The target is a DUF4303 domain-containing protein.

Target sequence: MIDWKAITKDLGEAVIAVADDLLASIGRHRLYAICLLTDDDGGSVGFWAATEEDFERRRASEAEADEMTPAYEAYLRWTPEEWSEDAHGDVFMRRINKPLFAEVIGGTSSPAHFDRTIEAMTDALALLRAERADKLADVTLFVSVSDSEDADGIERRSVALLNPPALISAFRPEPL

Starting binder sequence: SLAAHQKEYAETKAAMLAYLHVEHKKVQKALAESGLSEGDQEKKYDDFVHAPDQGFTSTMYKLMKKVKREAVR

Modelled complex:
Amino acid sequence: MIDWKAITKDLGEAVIAVADDLLASIGRHRLYAICLLTDDDGGSVGFWAATEEDFERRRASEAEADEMTPAYEAYLRWTPEEWSEDAHGDVFMRRINKPLFAEVIGGTSSPAHFDRTIEAMTDALALLRAERADKLADVTLFVSVSDSEDADGIERRSVALLNPPALISAFRPEPL
Amino acid sequence: SLAAHQKEYAETKAAMLAYLHVEHKKVQKALAESGLSEGDQEKKYDDFVHAPDQGFTSTMYKLMKKVKREAVR
Repeated sequence: MIDWKAITKDLGEAVIAVADDLLASIGRHRLYAICLLTDDDGGSVGFWAATEEDFERRRASEAEADEMTPAYEAYLRWTPEEWSEDAHGDVFMRRINKPLFAEVIGGTSSPAHFDRTIEAMTDALALLRAERADKLADVTLFVSVSDSEDADGIERRSVALLNPPALISAFRPEPL
Repeated sequence: SLAAHQKEYAETKAAMLAYLHVEHKKVQKALAESGLSEGDQEKKYDDFVHAPDQGFTSTMYKLMKKVKREAVR
């Protein structure tokens, strides 16, 4: 049903378009992470991005809440849903998301559909890294899943595939 | 509680997907019977899929944040 070669190509193009739009709009803010996020059905792909300025603002706001811990700080820093209210660039992502969501609501989705979605997301970020290496040299790229117990393994595998060693080392350091 | 947030998430997801599964079938049948060109059918189906996708995704991320915040404390 889904042409995964076409989806992978279209997602790569969409992700580059969103990244270019984001870089044009953030001014002097320092982008430190881009994450492609899906759910455990592979029903859509969201582009999420984090800047140091937004992270520091959020951390300062949470410091007024008692019990800021290293674990909670790491959670805020590396959990895409916490970075903003919405994913970026919905208009660019529609072409990919309509066939993905149609499979889920049509009842034709399968475990293979989820696996192919993760693969397409990883490949799209690999293309982004290759095509925008200079602008994204210090930006951590990863894939995650919002509602899966496998999220940690998926994240760490994609971080290792998509980033140079310094960025891999900085991703989700173990809480002490 | 974590269990309460997990239950809310799971029940909301199941209910929204069940609803959308029914609506998906209704839309496909209506378009197949419409007499519209294949291009016009595709456009109308795309419009249908886009709006529920945004609502579903936004709701699910909001509810999952509640679960994750509770788990990490």

All structures and binding effects described here come from computation rather than measurement, and only experiments could confirm them.

Step 1. What does K68->I, in the binder's second helix, do to predicted affinity?

Result: Predicted affinity is far lower. Binder K68 forms a salt bridge with target E81, donates a hydrogen bond to the backbone of S146 and lies against Y75. Isoleucine can make neither polar interaction, which probably explains why the variant has no reliably modelled binding position. The starting design remains the running best.

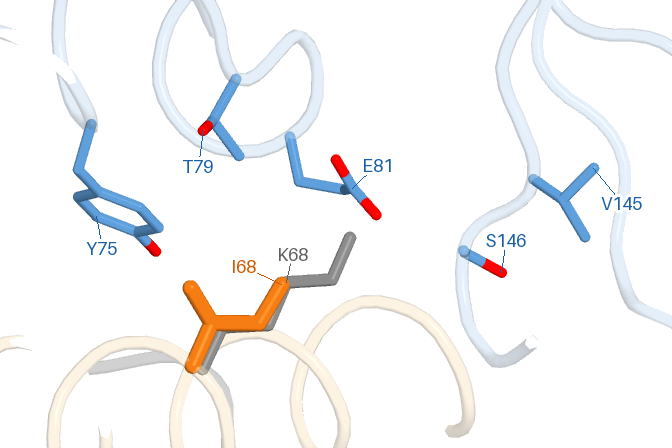
Binder K68->I near target Y75, E81 and S146, with the old side chain gray, the new one orange and target residues blue. Only one of the repeated predictions is pictured each time, with dashes for its possible hydrogen bonds; the text counts only contacts that most of the models share.

Step 2. How does the binder fare with L17->F in its first helix?

Result: The mutation is predicted to be damaging and is not kept. Binder L17 only grazes target D41 and V104, whereas phenylalanine presses against both. The added contact may be costly because it puts a large nonpolar ring beside a charged carboxylate.

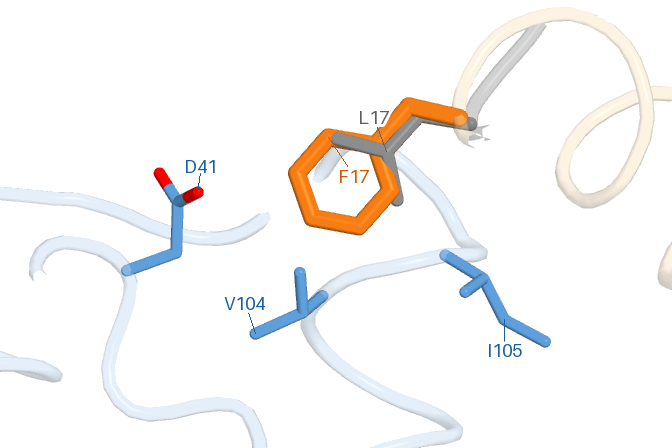
Binder L17->F beside target D41, V104 and I105.

Step 3. What follows from H50->Y in the binder's second helix?

Result: Predicted affinity is about the same. Like the histidine, the tyrosine rests against target R94 and hydrogen-bonds to it, and it adds a hydrogen bond to D90. That bond may do little more than replace one to water. The running best keeps H50.

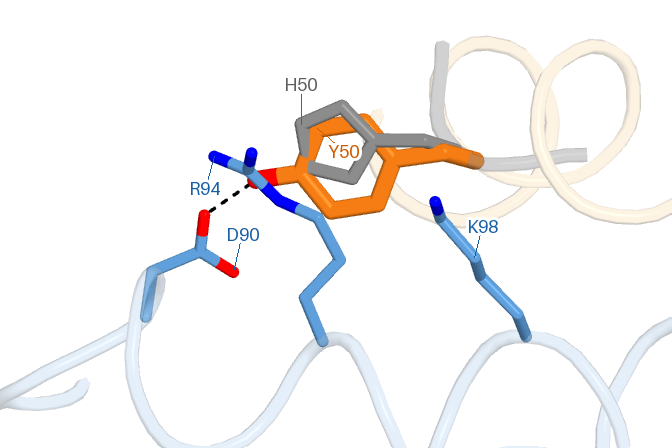
Binder H50->Y with target D90, R94 and K98.

Step 4. Does V49->L, one position earlier in that helix, change the prediction?

Result: It is predicted to be tolerated, without a gain, so V49 stays. Valine contacts target K98 and F101, while leucine contacts K98 and A102. Exchanging one nonpolar contact for another appears to be an even trade.

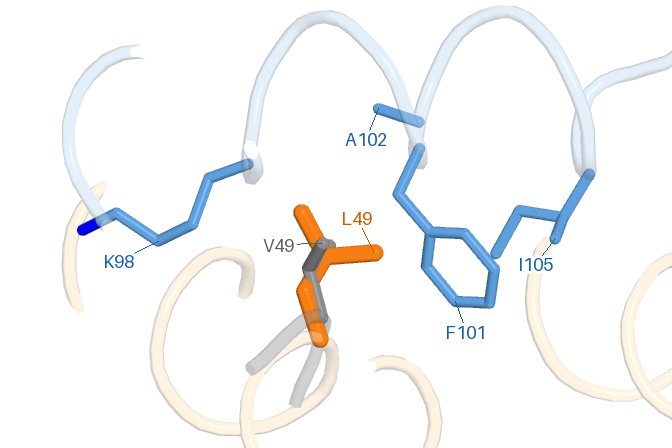
Binder V49->L among target K98, F101, A102 and I105.

Step 5. What is the effect of K13->N in the binder's first helix?

Result: This is predicted to be severely damaging. Binder K13 forms salt bridges with target D40, D41 and D147, a cluster of acidic loop residues. Asparagine is shorter and neutral, so it presumably lacks both the reach and the charge this site needs. No dependable complex is predicted, and K13 is retained.

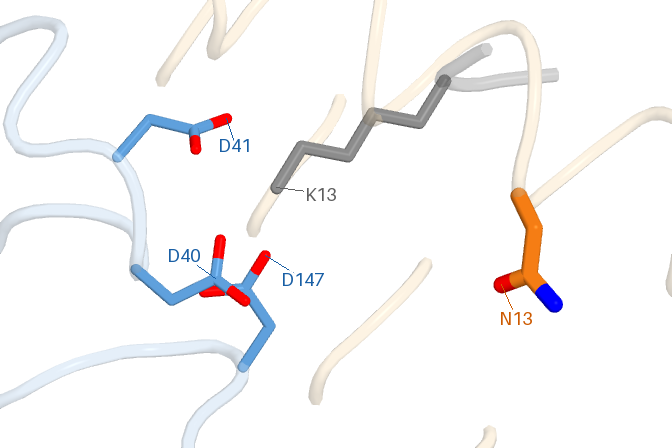
Binder K13->N, overlaid on the earlier design's pose, with target D40, D41 and D147.

Step 6. How does K68->Q in the binder compare with the running best?

Result: Predicted affinity is lower, and the mutation is dropped. Glutamine still lies against target Y75, but the salt bridge to E81 and the hydrogen bond to the S146 backbone are gone. A flexible polar side chain seems to fit better than isoleucine, though it cannot stand in for lysine's charged tip.

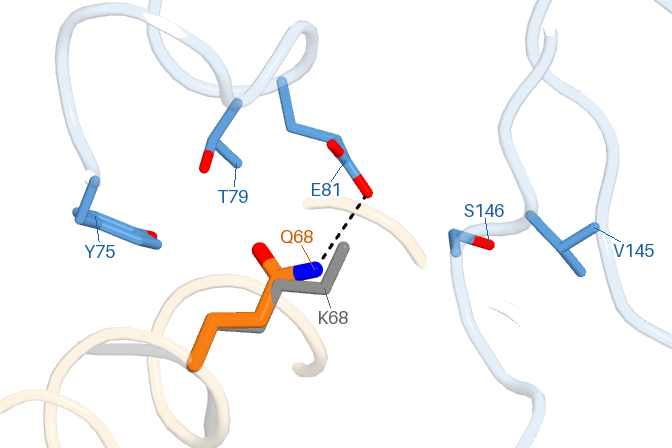
Binder K68->Q near target Y75, E81 and S146.

Step 7. What happens with K68->E at the same binder position?

Result: Predicted affinity is much lower, and the binder can no longer be placed on the target with confidence. Glutamate would bring a negative charge to the spot where lysine pairs with target E81. Repulsion is a plausible reason it fares worse than the similarly sized glutamine. K68 stays.

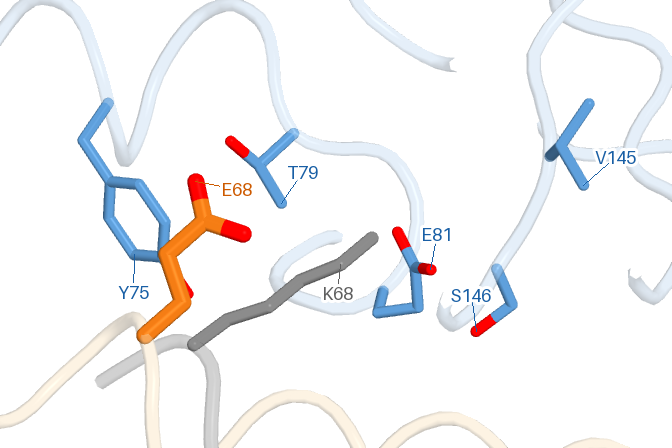
Binder K68->E with target Y75, T79, E81 and S146.

Step 8. What is predicted for K65->D in the binder's second helix?

Result: The mutation is predicted to be strongly damaging. Binder K65 stretches along target E81 and E82 and hydrogen-bonds to the E81 backbone. Aspartate cannot donate that bond and is likely repelled by both glutamates. The variant yields no convincing bound arrangement and is set aside.

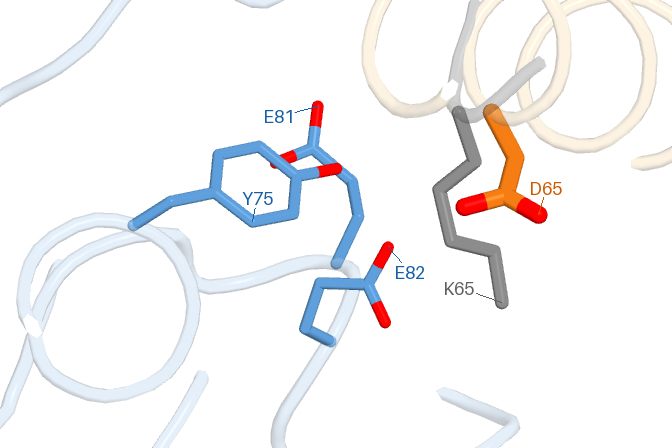
Binder K65->D beside target Y75, E81 and E82.

Step 9. How does L17->K in the binder's first helix turn out?

Result: Predicted affinity is higher, and this variant becomes the running best. Where leucine only brushed target D41 and V104, lysine forms a salt bridge with D41. Complementing that charge seems more useful than covering it with phenylalanine. Elsewhere, binder K13 gains a salt bridge to target D39, binder H21 meets target G106, and binder H50 hydrogen-bonds to target D90, while binder F48 loses contact with target I105.

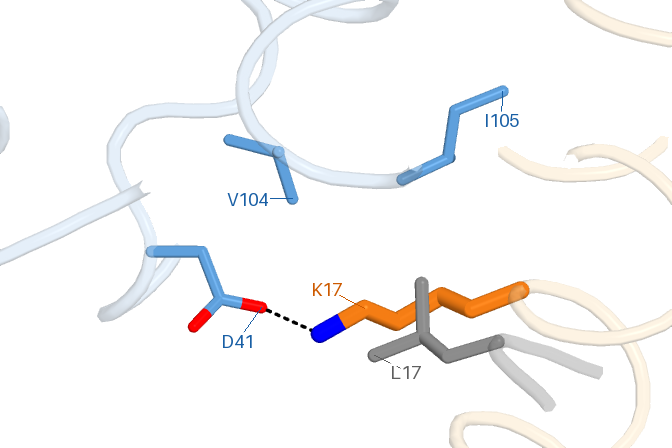
Binder L17->K with target D41, V104 and I105.

Step 10. With K17 in place, what does F56->Y do in the binder's second helix?

Result: Predicted affinity is essentially unchanged, so F56 is kept. Either ring sits against target F101, suggesting that the hydroxyl adds little. Other contacts shift without net benefit: binder R73 gains a salt bridge to target E62, for example, while binder K13 loses the one to target D39.

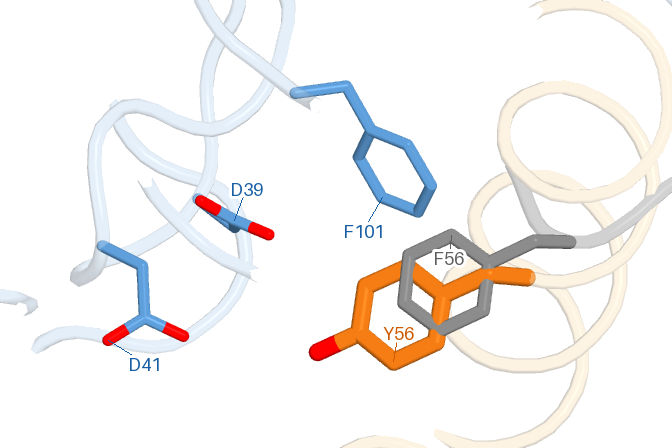
Binder F56->Y near target D39, D41 and F101.

Step 11. What comes of Y61->L, further along the binder's second helix?

Result: The mutation is predicted to be tolerated, but it does not displace the running best. Tyrosine contacts target L37, W48 and E81, and leucine keeps W48 and E81. A smaller hydrophobic side chain apparently serves about as well as the aromatic ring.

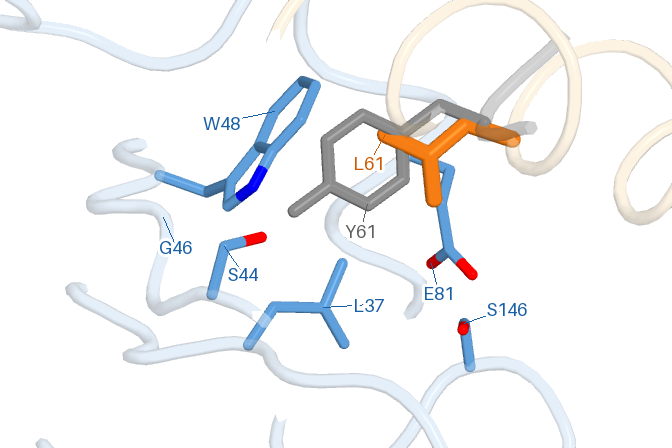
Binder Y61->L among target L37, W48, E81 and S146.

Step 12. How does the binder respond to K65->Y in its second helix?

Result: Predicted affinity is far lower, so K65 stays. Tyrosine still lies along target E81 and E82, but hydrogen-bonds to E82 in place of the E81 backbone. Among other shifts, binder K68 loses its bond to the target S146 backbone. Since aspartate also does poorly here, the likely common cause is the loss of positive charge beside the glutamates.

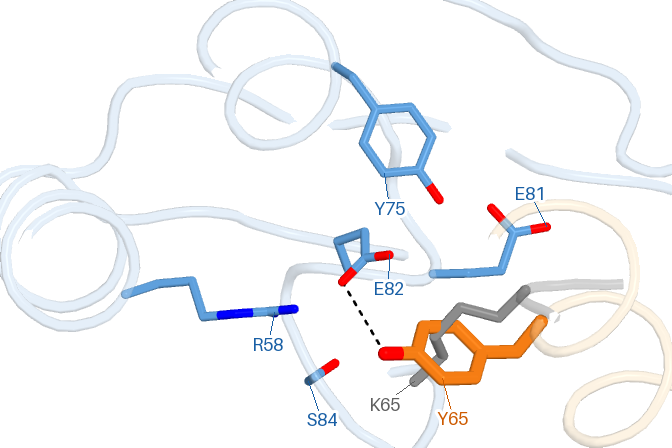
Binder K65->Y with target R58, Y75, E81 and E82.

Step 13. What is the combined effect of Y61->M, K68->Y and V72->W in the binder's second helix?

Result: Together they are predicted to be highly damaging, and none is carried forward. In the running best, binder Y61 contacts target L37, W48 and E81, binder K68 pairs with target E81, and binder V72 rests on target Y72 and Y75. The variant gives no trustworthy complex for comparison. Losing K68 is a reasonable suspect given the earlier steps, but the mutations' effects cannot be separated.

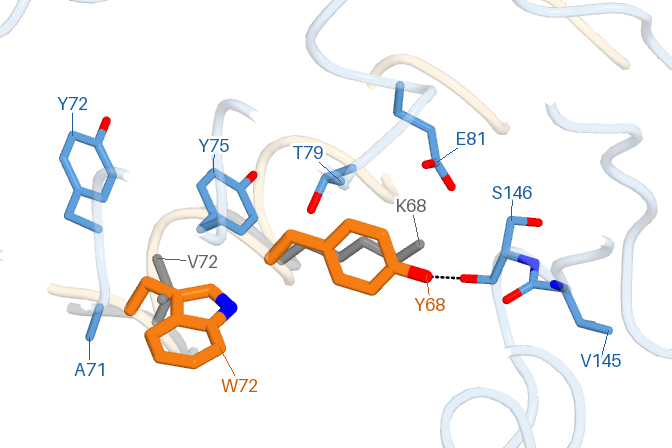
Binder K68->Y and V72->W near target A71, Y72, Y75, E81 and S146.

Step 14. What do Y9->K, K17->V and H24->V do together in the binder's first helix?

Result: Predicted affinity is much lower, and the running best stands. The mutations remove side chains that link binder Y9 to target D147, binder K17 to target D41, and binder H24 to target F101 and I105. The variant's placement is too uncertain to show what replaces those contacts, and no single mutation can be blamed.

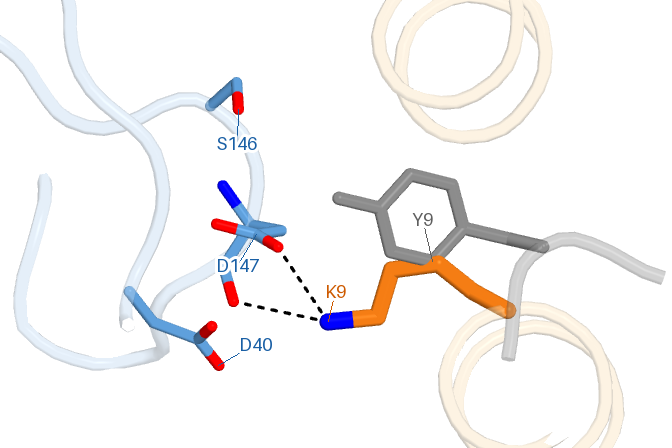
Binder Y9->K beside target D40, S146 and D147.

Step 15. Where does K13->Y, in the binder's first helix, leave predicted affinity?

Result: It is far lower, with no well-defined complex predicted. In the running best, binder K13 bridges target D39, D40, D41 and D147. Tyrosine offers length and a hydroxyl but no charge, so this outcome and that of asparagine both point to a need for a cation. K13 is kept.

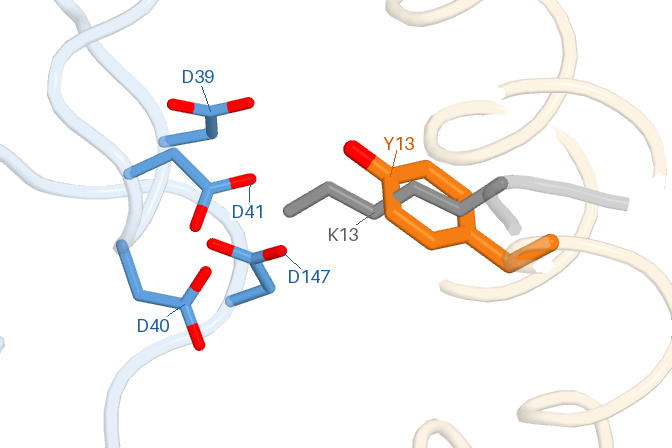
Binder K13->Y, overlaid on the earlier design's pose, with target D39, D40, D41 and D147.

Step 16. What do K17->L in the binder's first helix and F48->W and Y61->L in its second do together?

Result: The combination is predicted to be advantageous and becomes the running best. Binder F48 had no consistent contact, whereas the larger tryptophan reaches target I105. Binder L17 gives up the salt bridge to target D41, and binder L61 touches only the target's own W48. Some polar contacts elsewhere also lapse, including the salt bridge from binder D46 to target K98.

Y61->L alone was neutral and K17->L reverses an earlier gain, so better hydrophobic cover of target I105 is a plausible explanation. F48->W is not tested alone, however, and the credit belongs to the set.

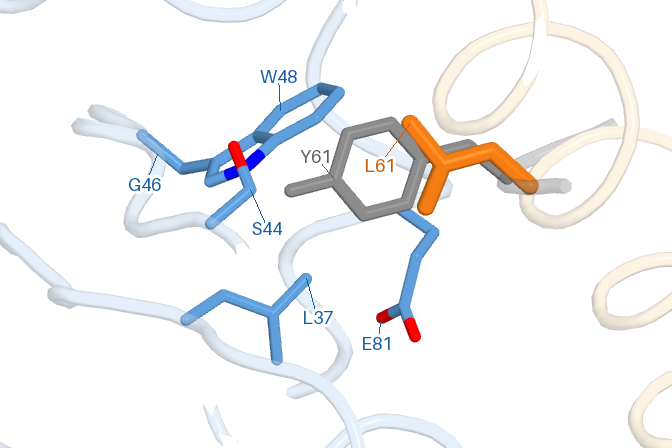
Binder Y61->L with target L37, S44, W48 and E81.

Step 17. On this background, what is the effect of H24->W in the binder's first helix?

Result: Predicted affinity is lower, and H24 stays. Histidine and tryptophan both lie against target I105 and G106, so the contacts do not explain the difference. The larger ring finds no new partner here.

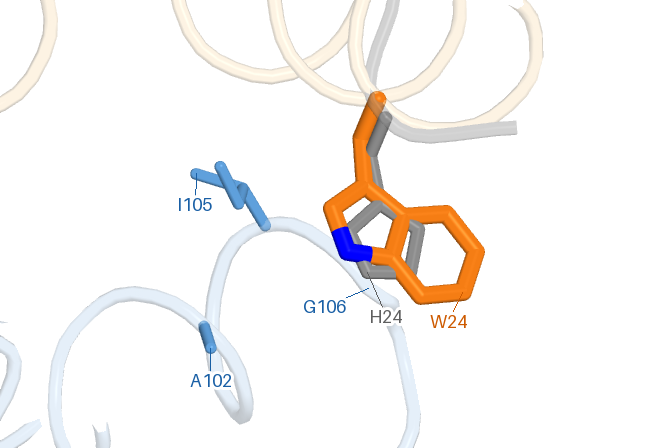
Binder H24->W near target A102, I105 and G106.

Step 18. How does P52->A in the binder's second helix fare?

Result: Predicted affinity is higher, and the mutation joins the running best. Proline and alanine each make only glancing contact with target F101, so the benefit is probably indirect. Proline lacks the backbone NH that a regular helix uses, and alanine may let this segment settle more favorably. Binder K13 and D46 regain their salt bridges to target D39 and K98, respectively, and binder Y45 shifts from target A102 to K98. Binder H24 loses contact with target G106, and binder H50 loses its hydrogen bond to target R94.

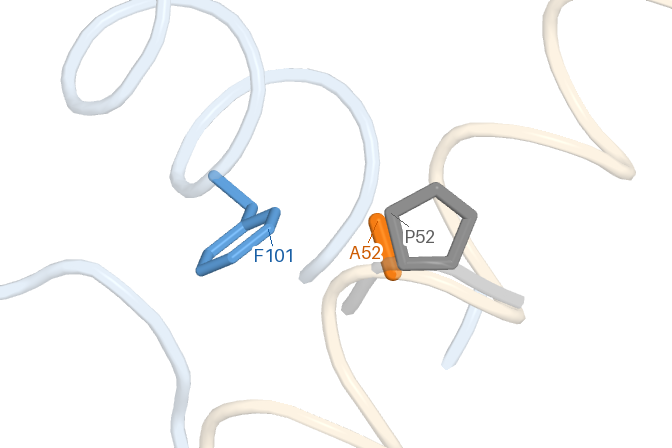
Binder P52->A beside target F101.

The best design overall is that of step 18, whose predicted affinity is far higher than the starting design's and whose interface is confidently modelled. It carries F48->W, P52->A and Y61->L, with position 17 back to leucine.

Final binder sequence: SLAAHQKEYAETKAAMLAYLHVEHKKVQKALAESGLSEGDQEKKYDDWVHAADQGFTSTMLKLMKKVKREAVR

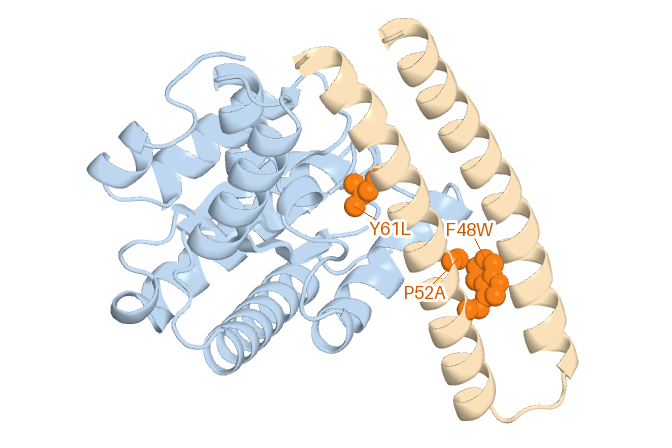
The whole final complex, with the target pale blue, the binder pale orange and side chains that differ from the start as orange spheres.

Against this target, the predictions favor lysines facing the acidic patches. Binder K13 meets target D39, D40, D41 and D147, binder K65 lies along target E81 and E82, and binder K68 joins target E81 and the S146 backbone. Every replacement tried at these positions lowers predicted affinity. Lysine at binder position 17 can help too, although the best design does without it.

The predictions also favor hydrophobic cover for target F101 and I105, supplied by binder L20, W48, V49 and F56, with helix-friendly alanine at position 52. Leucine suffices at binder position 61 against target W48, and the substitutions tried at binder positions 49, 50 and 56 make little difference. The changes to avoid in the binder are neutral or acidic residues at 13, 65 and 68, phenylalanine at 17, tryptophan at 24 and proline at 52.